Engineer: A tyrosine stands on a helix at this site, between an acidic stretch and a phenylalanine. The target is an HPr family phosphocarrier protein from Caldalkalibacillus, and the binder is a nanobody, each numbered sequentially along its chain.

Target: MEVVTEIYPVKKLNYQQLIQLSSIANRFASYIVIKKETFEVNAKSILALSVLPTIEGKYEIIAFGKDAKEAVDTLEYFLSNTTNQSAM

Starting nanobody: QVQLAETGGGLVQPGGARTLSCAASESVDDFIVMGWYRQAPGKPRELVAEIWLGDVANYGDSLKGRFTISRDNAANTVNLQMNNLAPEDTALYYCNAVRFRSGSKESYWGQGTQVTVSS

Modelled complex:
Amino acid sequence: MEVVTEIYPVKKLNYQQLIQLSSIANRFASYIVIKKETFEVNAKSILALSVLPTIEGKYEIIAFGKDAKEAVDTLEYFLSNTTNQSAM
Amino acid sequence: QVQLAETGGGLVQPGGARTLSCAASESVDDFIVMGWYRQAPGKPRELVAEIWLGDVANYGDSLKGRFTISRDNAANTVNLQMNNLAPEDTALYYCNAVRFRSGSKESYWGQGTQVTVSS
């Protein structure tokens, strides 16, 4: 099953948030891609995520698999909460 | 139906420590995030700490360095270690757990456990 969503973070994503995103993504069986402009990267790989631009604007989350809906909903929820939170 | 049970509340002296535990009726790994909130009389409920799948923790702004949240899969609990407690930490502490099922957000709350810090 393929699920796609668009996310518009109000803050730039920093490296710590990419690590957190990767950790969460690895809990799901689905194949998960983060797309930003012309970059498409495996969300489960922190090395791959490190090449994403850290600029504001639209991100797409695309998941393929049996838990794809839950994976996308979880990552969308995480990113929405992260854009409204202070750093630790 | 998911049930959350808080334990560990009570009276404590200023400067003291306390560990709160939240036991869940389903695996703690079923939830994308579990956390602790608190509410003092006449104040809004506020985030104390939350822990996400992958063991990523976030903390409320006013609680830096004094509180630690952890997941204990063996005990099936999410724990809040509170150190250097002060009277302003007096509140009813609630456990919260969130998951997605069939495209819907499910949010569950415990009944709360009272922590009272008195001099």

Analyst: Every structure and effect here is computed, and none is measured. Mutations are always in the nanobody, and each mutant is compared with the baseline, the best design so far.

Engineer: The start has no reliable docking, so I32 in CDR1 has no known partner. Should I32->F go into affinity maturation?

Analyst: No; it seems to undermine predicted binding. The pose stays uncertain, so contacts offer no explanation.

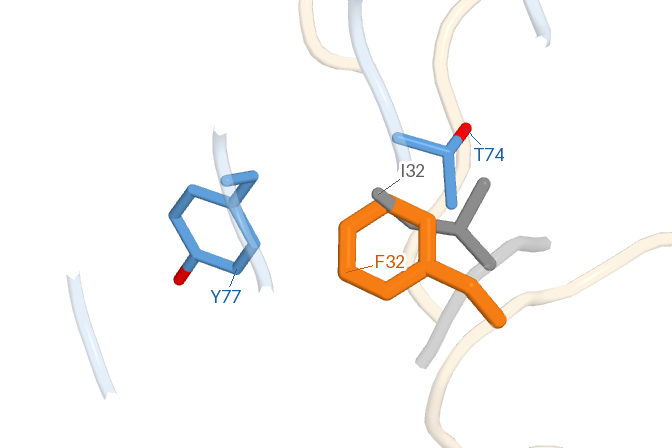
I32->F near target T74 and Y77, with the old side chain gray, the new one orange and target residues blue. Each close-up shows one of several predicted models, with close polar atoms joined by dashes; a bond that most other predictions lack is treated as absent in the text.

Engineer: What verdict would you give L53->W/F100->K, in CDR2 and CDR3, where partners are also unknown?

Analyst: Unfavourable; predicted binding goes down. The complex remains unsettled, and neither mutation can be singled out.

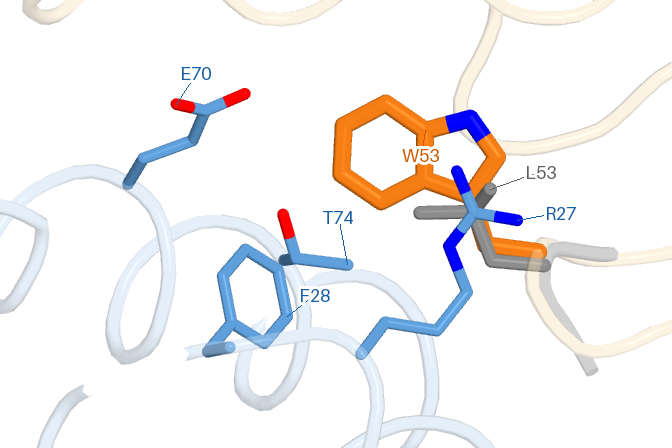
L53->W with target R27, F28, E70 and T74.

Engineer: Is I32->V, at that same unplaced CDR1 position, worse than the baseline?

Analyst: No, it is predicted to bind far better, and becomes the baseline. A defined pose appears, with V32 against target T74. Valine is a carbon shorter than isoleucine, and phenylalanine is larger than both, so space here is probably tight.

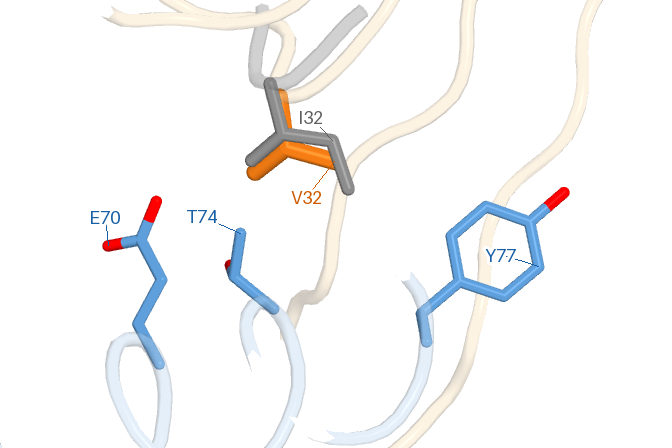
I32->V with target E70, T74 and Y77.

Engineer: In CDR2, L53 now rests on target R27 and F28, while G54 grazes target S23 and R27. Does L53->W/G54->D represent an improvement?

Analyst: No, a large predicted regression. The docking becomes unreliable. Either the bulky ring or the loss of glycine could crowd the loop.

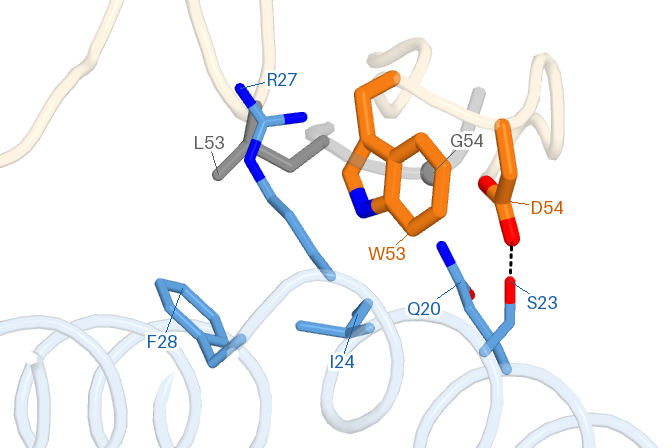
L53->W/G54->D with target S23, I24, R27 and F28.

Engineer: K105 in CDR3 lies against target Y77. Should K105->Y go into affinity maturation?

Analyst: No; it seems to undermine predicted binding severely, and the pose dissolves. Lysine's flexible chain may fit beside the ring, and its charge may suit the nearby acidic residues.

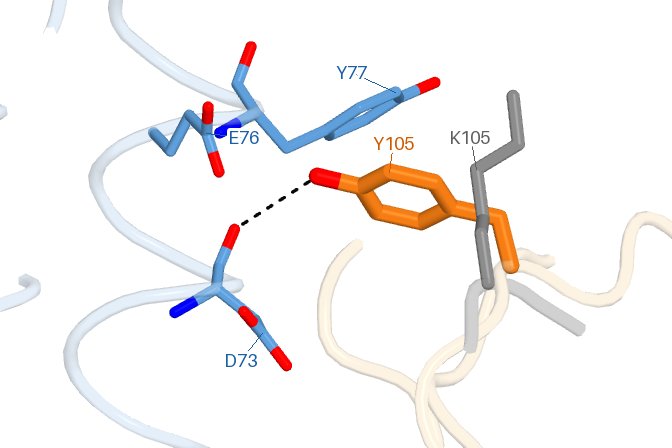
K105->Y with target D73, E76 and Y77.

Engineer: What is your verdict on G54->S/K105->N, replacing the glycine near target S23 and R27 and the lysine on target Y77?

Analyst: Unfavourable; predicted binding drops sharply. No dependable pose remains, and either mutation could be responsible.

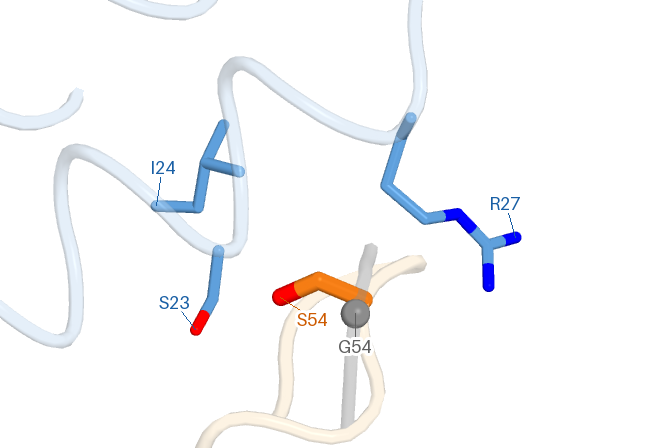
G54->S with target S23, I24 and R27.

Engineer: Neither D29 in CDR1 nor A57 in CDR2 holds a consistent target contact. Is D29->N/A57->T worse than the baseline?

Analyst: No, it is predicted to be better, and both mutations carry forward. T57 brushes target Q20, while N29 stays unengaged. Removing a negative charge might help near an acidic helix, but the contacts explain little and the credit can't be divided.

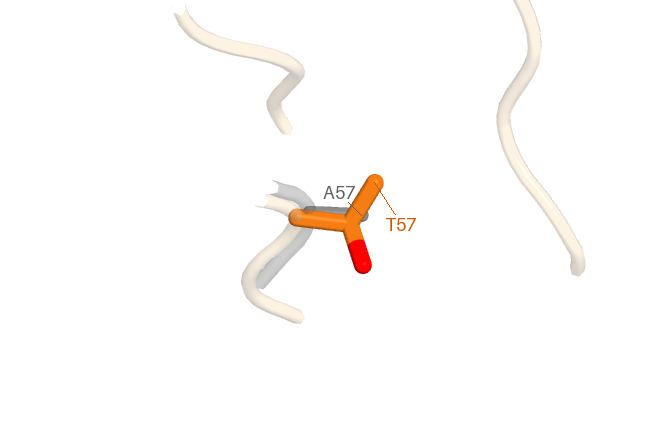
A57->T, with no target residue close enough to draw.

Engineer: F100 in CDR3 covers target D73, T74 and Y77. Does F100->L improve binding?

Analyst: No, the prediction is a large regression. L100 keeps only D73. Nanobody V32 picks up Y77, but L53 loses target F28, and nanobody R71 approaches the like-charged target R27. The broad ring probably helps seat the whole binder.

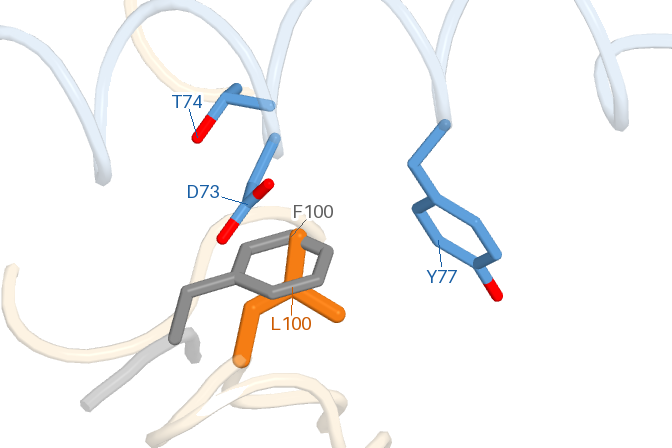
F100->L with target D73, T74 and Y77.

Engineer: L53 leans on target R27 and F28. Should L53->S go forward?

Analyst: No; it seems to weaken predicted binding greatly. Serine retains R27 but loses F28, presumably being too short and polar to cover that ring.

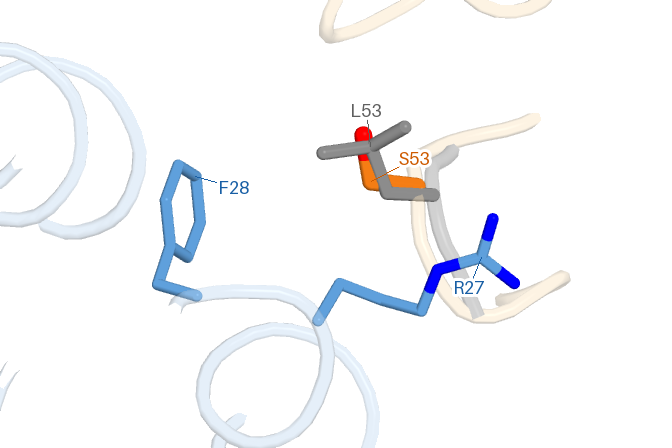
L53->S with target R27 and F28.

Engineer: L53 has those same partners, and K105 now only skims target Y77. What verdict for L53->V/K105->V?

Analyst: Unfavourable; predicted binding falls steeply. V53 touches R27 but misses F28, and V105 has no lasting contact. Shorter reach at either position may be the cause.

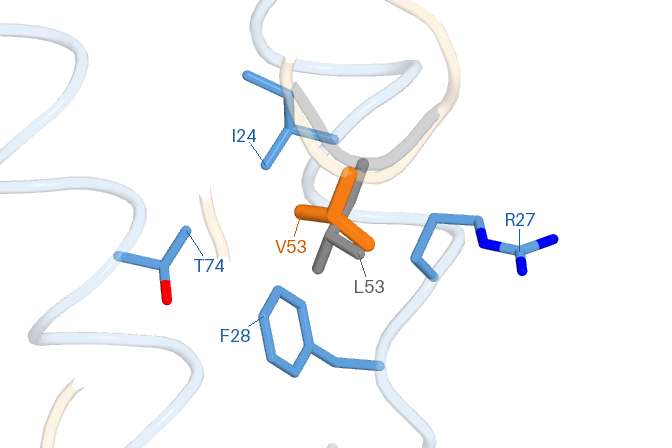
L53->V with target I24, R27, F28 and T74.

Engineer: Is L53->I/S102->D worse than the baseline? It changes the leucine on target R27 and F28, and a CDR3 serine without a steady partner.

Analyst: No, it is predicted to be better, and becomes the baseline. I53 keeps both partners and adds target I24, while D102 stays free. Isoleucine's branching plausibly fits this hydrophobic patch more closely, though the mutations aren't separated.

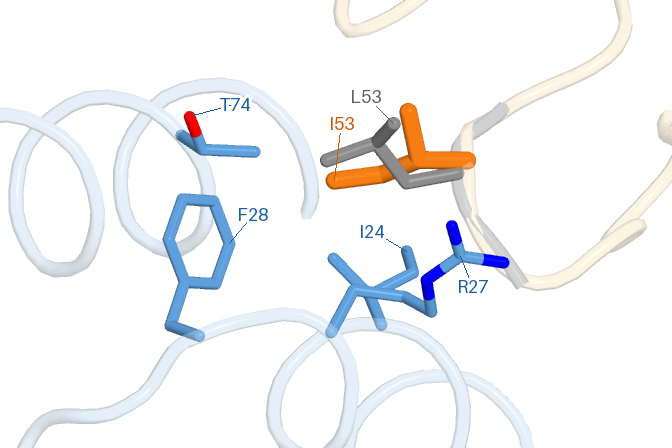
L53->I with target I24, R27, F28 and T74.

Engineer: T57 lightly touches target Q20, and D102 has no regular partner. Is T57->E/D102->S an improvement?

Analyst: No; predicted binding is neither better nor worse, so the baseline stays. E57 still brushes Q20 and S102 is free, although nanobody V56 loses target F78. Both positions look tolerant.

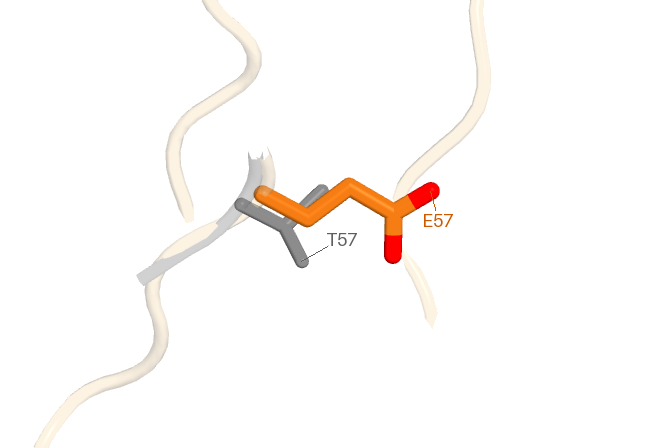
T57->E, with no target residue within drawing range.

Engineer: G54 makes glancing contact with target S23 and R27. Should G54->K go into affinity maturation?

Analyst: No; it seems to reduce predicted binding. Lysine presses more fully against both, but brings positive charge beside arginine. The loop may also need glycine's backbone freedom.

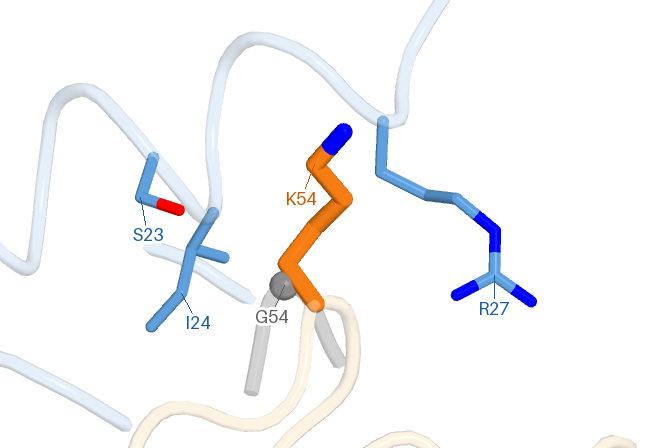
G54->K with target S23, I24 and R27.

Engineer: What is your verdict on G54->E/V98->M? The glycine grazes target S23 and R27, and V98 in CDR3 sits against target Y77.

Analyst: Unfavourable; predicted binding goes far down. E54 contacts both neighbours and forms a salt bridge with R27, and M98 keeps Y77, but nanobody W52 loses target T74. Either larger side chain may displace the binder, and the favourable charge doesn't rescue it.

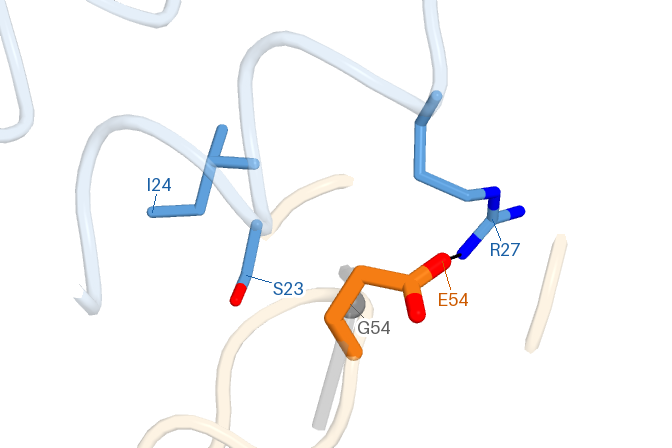
G54->E with target S23, I24 and R27.

Engineer: Is G54->N/K105->M worse, given the old residues' faint contacts, G54 with target S23 and R27 and K105 with target Y77?

Analyst: Yes, it is predicted to be much worse, with no trustworthy pose. Blame can't be assigned, but it fits the idea that position 54 dislikes side chains.

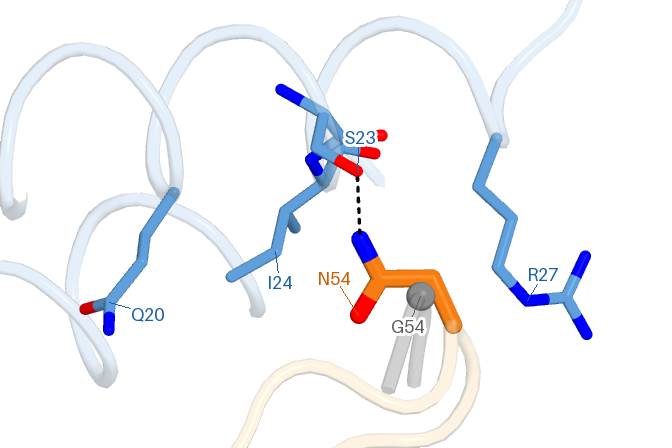
G54->N with target Q20, S23, I24 and R27.

Engineer: V33 in CDR1 touches target Y77, and W52 in CDR2 spans target I24, T74, Y77 and F78. Does V33->F/W52->M improve binding?

Analyst: No, a large modelled regression, and the docking turns uncertain. Methionine may not replace a broad ring bridging two helices, or phenylalanine may crowd Y77.

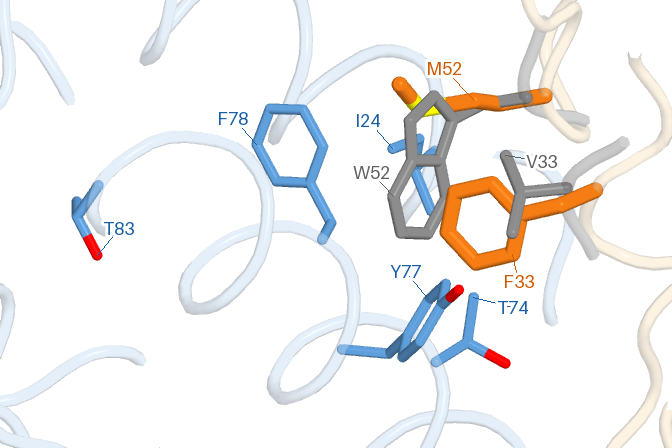
V33->F/W52->M with target I24, T74, Y77, F78 and T83.

Engineer: T57 skims target Q20, and F100 lies across target D73, T74 and Y77. Should T57->V/F100->L go forward?

Analyst: No; it seems to undermine predicted binding badly. V57 still skims Q20, while L100 holds D73 and T74 without Y77. Nanobody V32 gains Y77, and W52 loses T74. F100->L fares similarly alone, making it the likely cause.

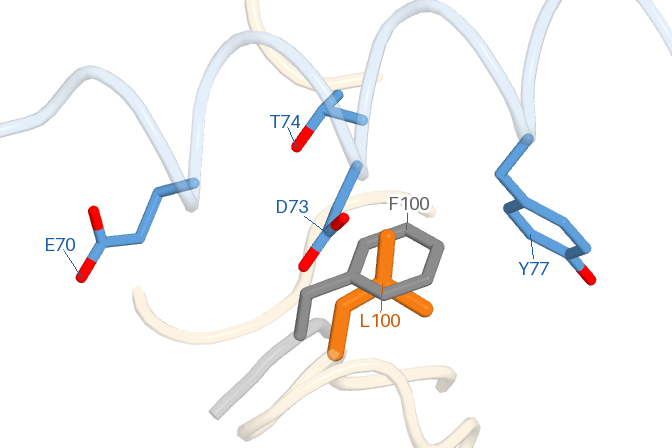
F100->L with target E70, D73, T74 and Y77.

Engineer: D102 and S104 in CDR3 have no stable target contacts. What verdict for D102->S/S104->K?

Analyst: Neutral; predicted binding is about flat, and the baseline stands. Neither new residue engages the target. Another harmless removal of D102 suggests that I53 supplies their shared gain.

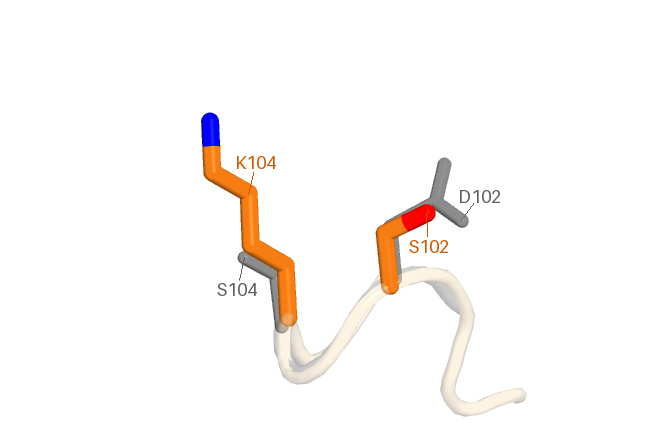
D102->S/S104->K, with no target residue near enough to show.

Engineer: Is F100->Q, replacing the ring over target D73, T74 and Y77, worse than the baseline?

Analyst: Yes, far worse in the prediction. Glutamine touches D73 and hydrogen-bonds to its backbone, but gives up T74 and Y77. Nanobody W52 also loses T74, and I53 loses target I24 and F28. The hydrogen bond apparently can't replace the aromatic surface.

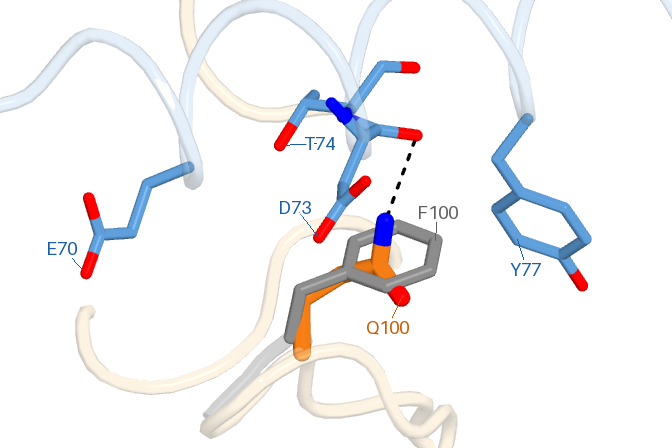
F100->Q with target E70, D73, T74 and Y77.

Engineer: Which design comes out best overall?

Analyst: The one carrying D29->N/I32->V/L53->I/A57->T/S102->D. It is predicted to bind far better than the start, with moderate confidence in the interface.

Final nanobody: QVQLAETGGGLVQPGGARTLSCAASESVNDFVVMGWYRQAPGKPRELVAEIWIGDVTNYGDSLKGRFTISRDNAANTVNLQMNNLAPEDTALYYCNAVRFRDGSKESYWGQGTQVTVSS

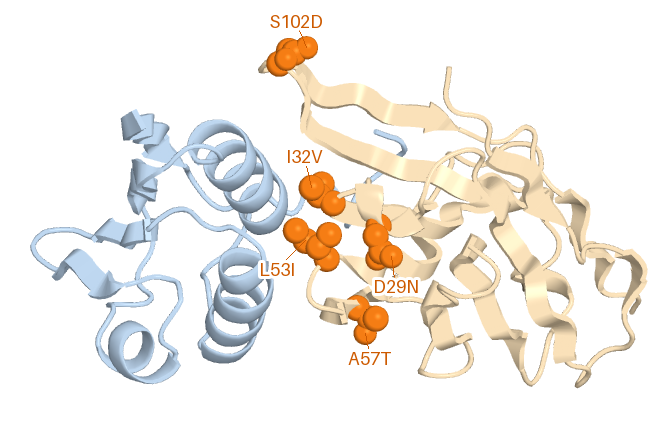
The whole final complex, with the target pale blue, the nanobody pale orange and side chains that differ from the start as orange spheres.

Engineer: What does this target want from a binder?

Analyst: The predictions favour hydrophobic coverage of two helices. Target Y77 is surrounded by nanobody V33, W52, V98 and F100. Keep the aromatic ring at 100 and probably at 52, small valine at 32 against target T74, and isoleucine at 53 across target I24, R27 and F28. Nanobody V56 covers target Q20, I24 and F78. At the edge, nanobody L47 touches target T83, E50 hydrogen-bonds to it, and Y37 meets target M88, though these supporting contacts are untested.

The predictions also favour keeping G54 and K105, while nanobody positions 57, 102 and 104 appear more forgiving. They argue against bulk at 32, shortening 53, and giving up close shape fit for an extra salt bridge or hydrogen bond.